The target is bacterial dihydrofolate reductase, the enzyme that reduces dihydrofolate to tetrahydrofolate. The site is its substrate cleft and the neighbouring loops, where hydrophobic side chains lie between charged patches.

Target sequence: MVSIIVAVAENGVIGDKNTLLWHISEDLKHFKAVTTGHPVIMGRKTYESLGRPLPNRTNVVITRQQAEIAGCTVAHSLGEALALFPGDDEVFVIGGAQIYAQALPLADRFYLTRVFRAYEGDTHFPEWDEAQWRLLSSESFASGANYPYPFAFETYERRRN

The binder is a nanobody, starting from this sequence: EVQLVESGGGVVQPGGSLRLSCAASGFTFSDYFMAWYRQAAGIERELIASINSRGSTEYVDSVKGRFTISRDNSENTMYLQMNSLRAEDTGLYYCARFLGVYSELSYWGQGTLVTVSS

Predicted structure:
């Protein structure tokens, strides 16, 4: 099962330069709870911003270069990365924008944190057709412990053809 | 190599003021979301103030109106001006380069101690 997890601002922004634009403690815990114990797939630029693998998860880094990355599995395409985990495993695509764009047509499930504020940023989540997705759950917050604006956790499943 | 060095902590009476500094090196400081965390004895670090790459600031309710976070990108330095200090503000203050949902991997300074006591 291929899943996408991402937090997206009201205007589609997911980040700027090398960092996020907001701090939502509940979303940090949500990301950790959802992805821990599962494979995570990321682009090389996302890995370079981390500098080391996320603990308690199998880290797959997509790069066209012939290189080893300590503590990670290297793949040369999203298709190669996904082929490493056949069967019933839930595999998470965690960014960046180019990898999200490739994963959207293939994804079965979509974990979306909606950040109900617009942010100026240079990185956007790809457009997606909400009509192709069924909302499984939604949890809305008027504010967070460290964040005074609304946000929501939404989980979607792709509609069957 | 990412380095963050806090300074400016000390002992102060209730109602007093301190200014903390965080000197950053090893990365493009202006591009990053920066934060101050506080750790009281026996408690996990908690976020108290943050400033993003665009200069937008956020505070927890317990310090709002008393603390001011700022950054000087030309000096690669972040500041925390702490006014009207209270006994519950006592703790170890850390600056951090925040990585968002990847926060398990955030870079931290060694901390500077603030003690508020009469």

Residues are numbered sequentially along each chain, not by an antibody scheme. Every structure and every effect on binding here is computed by a predictive model, not measured.

Round 1 changes Val101 to Thr in the binder's CDR3, where the valine rests against the target's Leu28 and Phe31. Predicted affinity holds about level, and valine stays. The threonine cannot be placed reliably, but its similar shape may explain why a hydroxyl is tolerated.

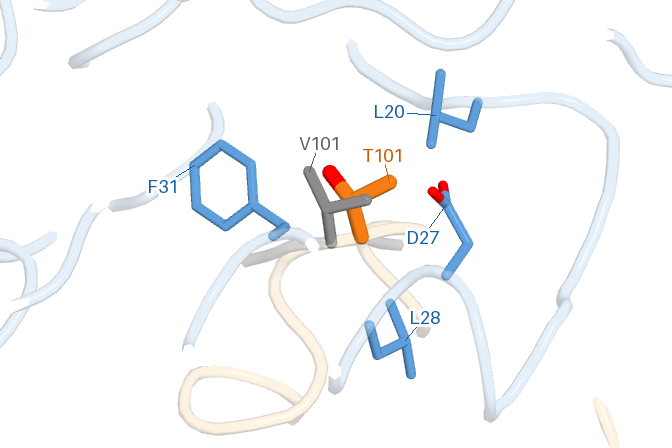
Val101 to Thr near target Leu28 and Phe31, with the old side chain gray, the new one orange and target residues blue. Dashes in these pictures mark polar contacts in a single prediction; a bond that most other predictions lack is treated as absent in the text.

Round 2 makes two CDR2 changes, Arg54 to Glu and Ser56 to Trp. The arginine forms salt bridges with target Asp16 and Glu120, while the serine grazes target Arg117. The variant comes out behind in the prediction. Its geometry is uncertain, but an acid facing two acids would probably be repelled, and tryptophan may add crowding.

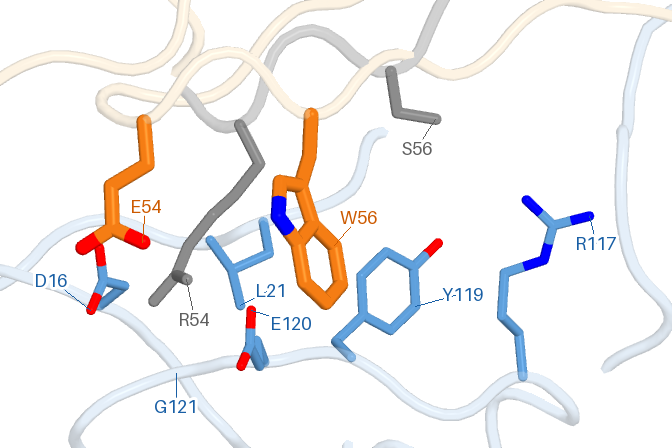
Arg54 to Glu and Ser56 to Trp, with target Asp16, Arg117 and Glu120.

Round 3 pairs Glu58 to Lys in CDR2 with Leu99 to His in CDR3. The glutamate makes a salt bridge to target Arg117 and lies against Pro148; the leucine only brushes target Ser49. Predicted affinity falls. No dependable structure emerges, though turning attraction to Arg117 into repulsion is a plausible cost.

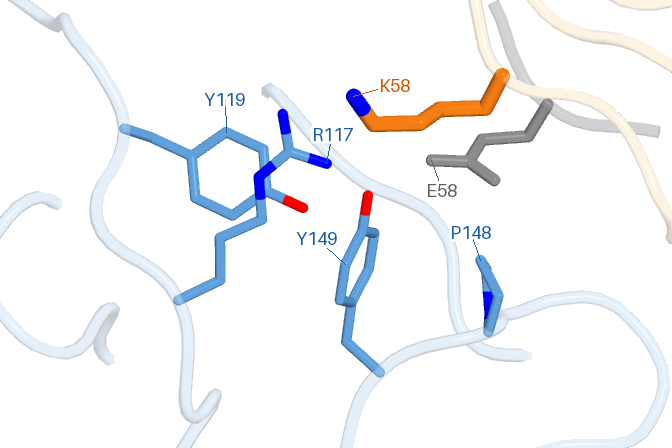
Glu58 to Lys beside target Arg117 and Pro148.

Round 4 changes Glu104 to Tyr. This CDR3 glutamate pairs with the target's Lys32 and Arg57 and touches Pro55. The change is predicted to diminish binding. Where the ring would sit is unclear, but this basic patch probably prefers a negative partner.

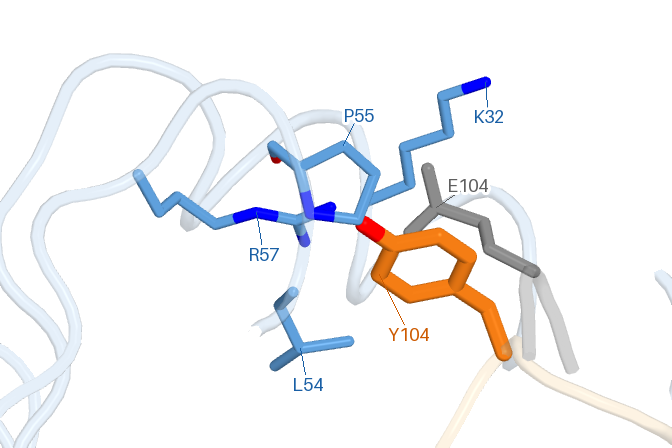
Glu104 to Tyr, overlaid on the earlier design's pose, with target Lys32, Pro55 and Arg57.

Round 5 changes Phe98 to Ala and Ser103 to Arg, both in CDR3. The phenylalanine presses on target His23 and Leu28, and the serine just reaches Leu28. The variant scores below the best design so far. With its contacts unresolved, either lost hydrophobic surface or the bulky new charge could be responsible.

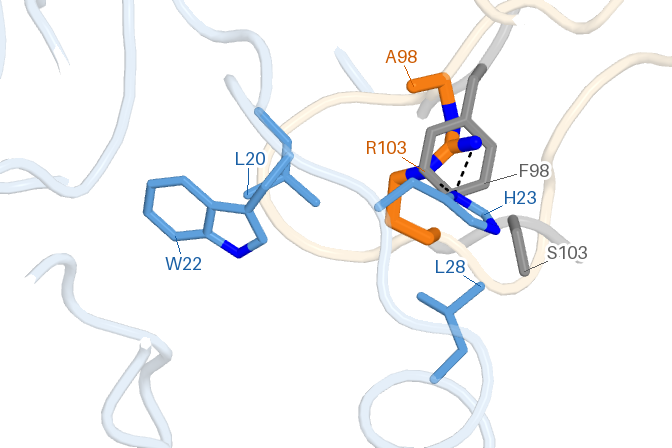
Phe98 to Ala and Ser103 to Arg near target His23 and Leu28.

Round 6 alters each CDR in turn: Tyr32 to Asp, Asn52 to Arg and Arg97 to Tyr. On the target, the old residues respectively lean on Thr19, hydrogen-bond to the Leu21 backbone and skim Ser49. Together the changes lower predicted affinity. The model settles on no clear arrangement; arginine may be too long to keep the asparagine's hydrogen bond, but its effect is not isolated.

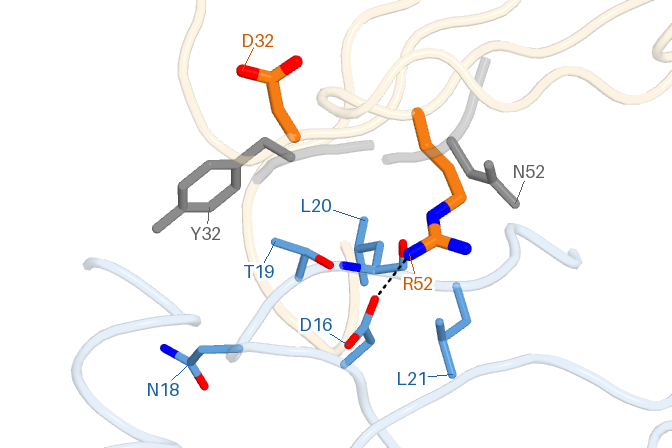
Asn52 to Arg and Tyr32 to Asp, with target Thr19 and Leu21.

Round 7 changes Leu99 to Tyr, at the CDR3 position that lightly touches target Ser49. The variant scores about even with the best design so far, and leucine is retained. The tyrosine's placement is uncertain, but the tie suggests that this side chain contributes little.

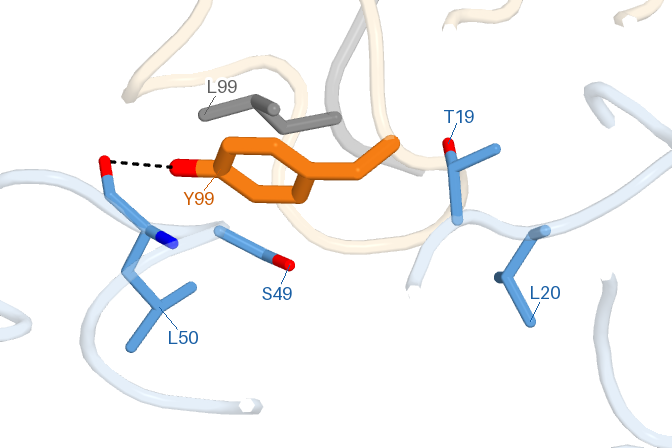
Leu99 to Tyr near target Ser49 and Leu50.

Round 8 combines Phe33 to Arg in CDR1 with Asn52 to Ile and Ser53 to Lys in CDR2. The phenylalanine covers target Leu21, Trp22 and His23, the asparagine bonds to the Leu21 backbone, and the serine sits loosely by target Asp16, Thr19 and Leu21. This set comes out behind in the prediction. New contacts cannot be assigned, but giving up aromatic packing and a hydrogen bond on one target loop is probably costly.

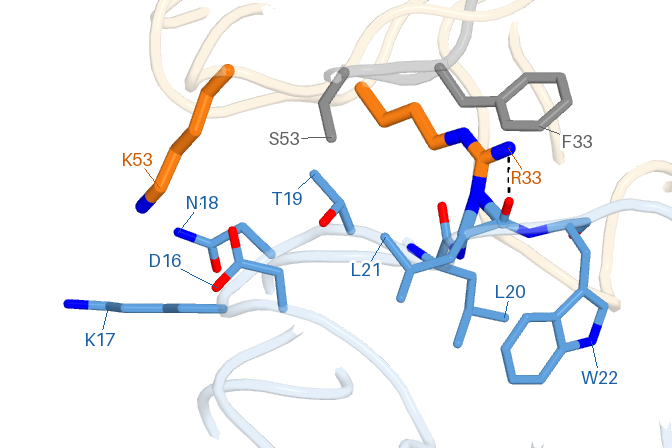
Phe33 to Arg and Ser53 to Lys, with target Thr19, Leu21 and Trp22.

Round 9 changes Asn52 to Val and Glu58 to Tyr, replacing CDR2's partners for the target's Leu21 backbone and Arg117. Predicted affinity drops. There is no trustworthy geometry to inspect, but valine's side chain cannot hydrogen-bond and tyrosine carries no charge, so either loss may matter.

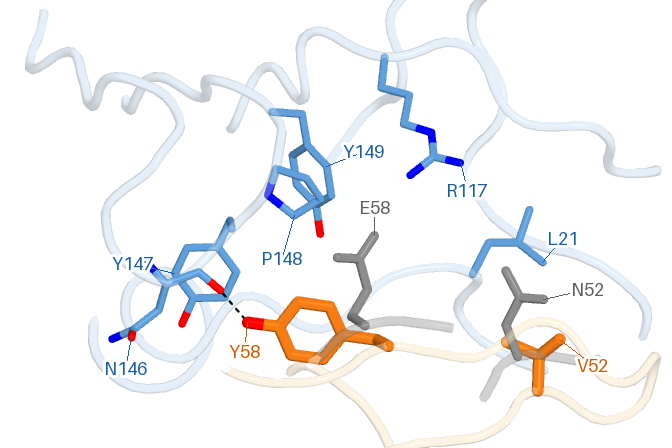
Asn52 to Val and Glu58 to Tyr near target Leu21, Arg117 and Pro148.

Round 10 brings together Ser30 to Trp, Phe33 to Glu and Glu104 to Asn. The CDR1 serine grazes target Lys17, the phenylalanine lies along target Leu21 through His23, and the glutamate bridges target Lys32 and Arg57. The combination is predicted to diminish binding. Its structure is in doubt, though losing the ring and the CDR3 charge would fit rounds 8 and 4.

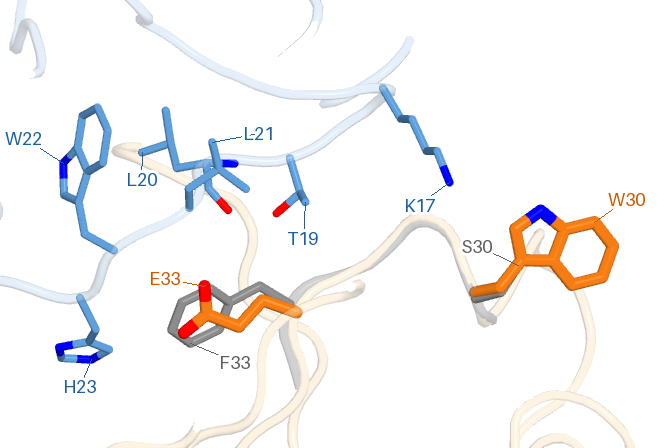
Ser30 to Trp and Phe33 to Glu, overlaid on the earlier design's pose, with target Lys17, Leu21 and His23.

Round 11 changes Asp31 to Leu in CDR1 and Ser53 to Tyr in CDR2. The aspartate forms a salt bridge with target Lys17, and the serine skirts target Asp16, Thr19 and Leu21. The variant scores below the best design so far, still the starting sequence. Neither new side chain is reliably located; tyrosine may be too large so close to the target loop.

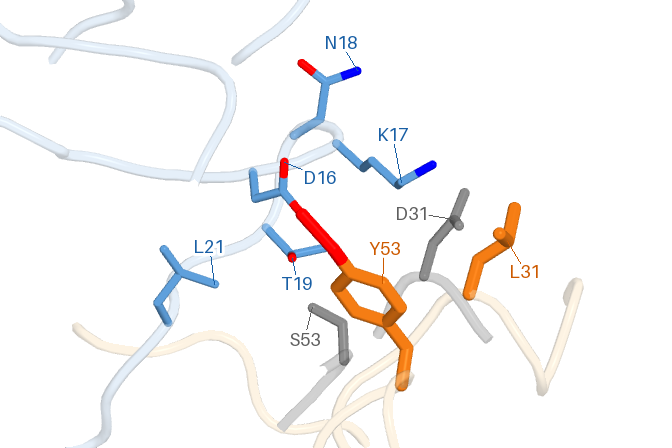
Asp31 to Leu and Ser53 to Tyr beside target Asp16, Lys17 and Thr19.

Round 12 changes Glu58 to Asp and Val101 to Gln. The glutamate engages target Arg117 and Pro148, and the valine target Leu28 and Phe31. Predicted affinity rises sharply, and both changes are carried forward.

Binder Asp58 keeps the glutamate's contacts and adds target Tyr147, while Gln101 now lies against target Leu20. The binder's Phe33 and Phe98 also reach Leu20, and its Gly100 forms a hydrogen bond with target Ser49, backbone to backbone. In exchange, binder Phe98 leaves target Leu28, and binder Tyr102 leaves target Leu50 and Leu54. The loops seem to settle into a better fit, though neither change can be credited alone.

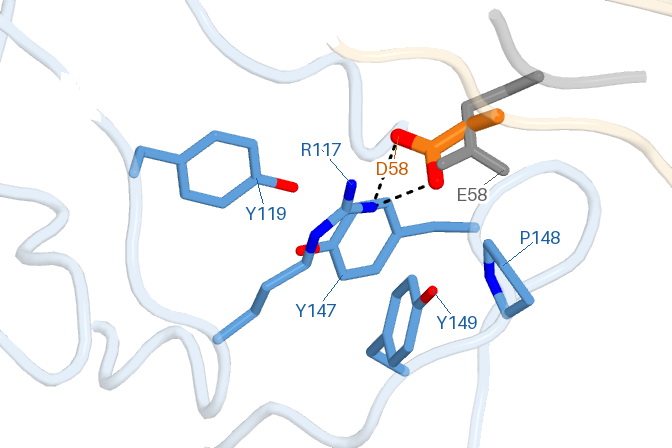
Glu58 to Asp with target Arg117, Tyr147 and Pro148.

Round 13 changes Ser106 to Glu, at a CDR3 position with no lasting target contact. The variant comes out ahead in the prediction and becomes the best design so far. The glutamate makes no consistent contact either, so direct interactions do not explain the result. Elsewhere, the backbone of binder Thr57 hydrogen-bonds to target Arg117, and binder Asp58 bonds to target Tyr119 and touches Tyr149. The binder loses Asp31's salt bridge to target Lys17, a hydrogen bond from Ser53 to target Asp16, and Phe98's contact with target Leu20.

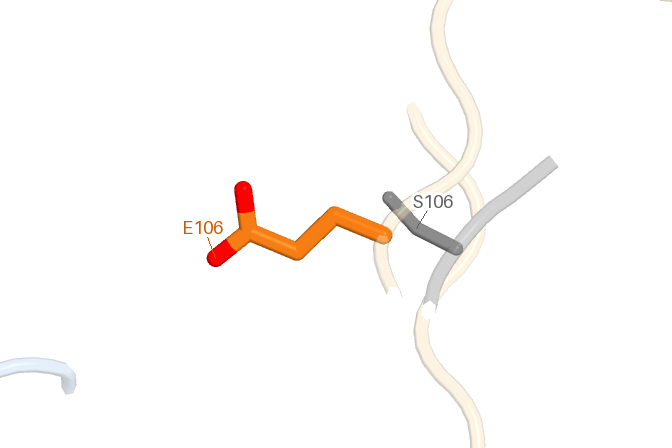
Ser106 to Glu, with no target residue near enough to draw.

Round 14 changes Asp31 to Arg, Ser53 to Ala and Ser56 to Thr. The aspartate by now only brushes target Thr19, while the serines hydrogen-bond to target Thr19 and Arg117, respectively. The set is predicted to boost binding, and all three are kept. Binder Arg31 bonds to the backbone of target Lys17, Ala53 nestles against target Thr19, and Thr56 meets target Tyr119. Snug packing by small side chains and the new hydrogen bond may together outweigh one drawback: binder Arg54 now lies near the like charge of target Lys17.

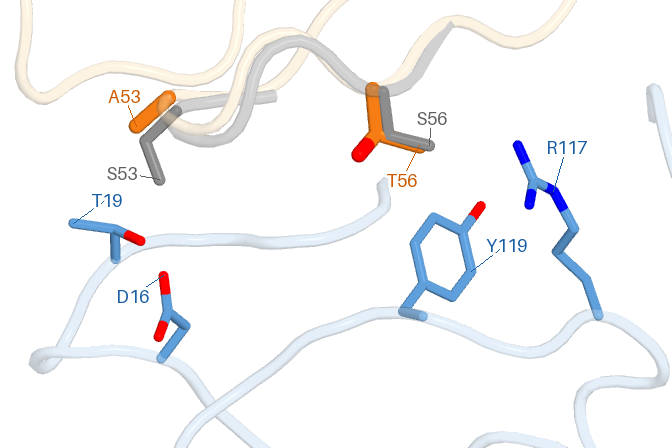
Ser53 to Ala and Ser56 to Thr, with target Thr19, Arg117 and Tyr119.

Round 15 changes Phe33 to Ser, Arg54 to Phe and Phe98 to Ile. On the target, the first ring spans Leu20 through His23, the arginine pairs with Asp16 and Glu120, and the second ring rests on His23. The variant scores far below the best design so far and is dropped. Its binding mode is unresolved, but removing both rings from one target loop, along with the salt bridges, probably strips away several supports at once.

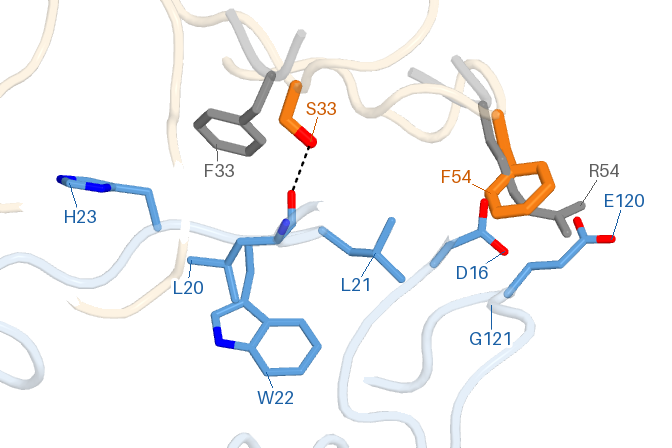
Phe33 to Ser and Arg54 to Phe near target Asp16, Leu21, His23 and Glu120.

The best design overall is that of round 14, far ahead of the start in the prediction. It carries Asp31 to Arg, Ser53 to Ala, Ser56 to Thr, Glu58 to Asp, Val101 to Gln and Ser106 to Glu.

Final sequence: EVQLVESGGGVVQPGGSLRLSCAASGFTFSRYFMAWYRQAAGIERELIASINARGTTDYVDSVKGRFTISRDNSENTMYLQMNSLRAEDTGLYYCARFLGQYSELEYWGQGTLVTVSS

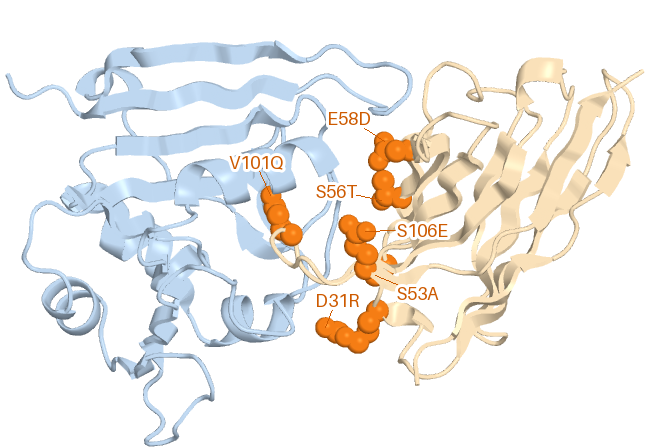
The final complex, with the target pale blue, the binder pale orange and side chains that differ from the start as orange spheres.

The predictions favor a binder that matches this target's charged patches: Arg54 facing target Asp16 and Glu120, a short acid at 58 facing target Arg117, and Glu104, which in the final model pairs with target Arg52 and Arg57. Between these, they favor aromatic rings at binder positions 33 and 98 against the target loop from Leu20 to His23, with Asn52 bonding to that loop's backbone. In the cleft, the final model has binder Gln101 hydrogen-bonded to target Asp27 and binder Tyr102 against target Phe31.

The favored binder also has small side chains at 53 and 56, arginine at 31 and glutamate at 106, while 99 accepts leucine or tyrosine. The predictions argue against reversing or removing the matched charges, giving up the rings or Asn52, and adding bulk at 53 or 56. Most of these preferences are inferred from grouped changes; those at 99, 104 and 106 rest on single ones.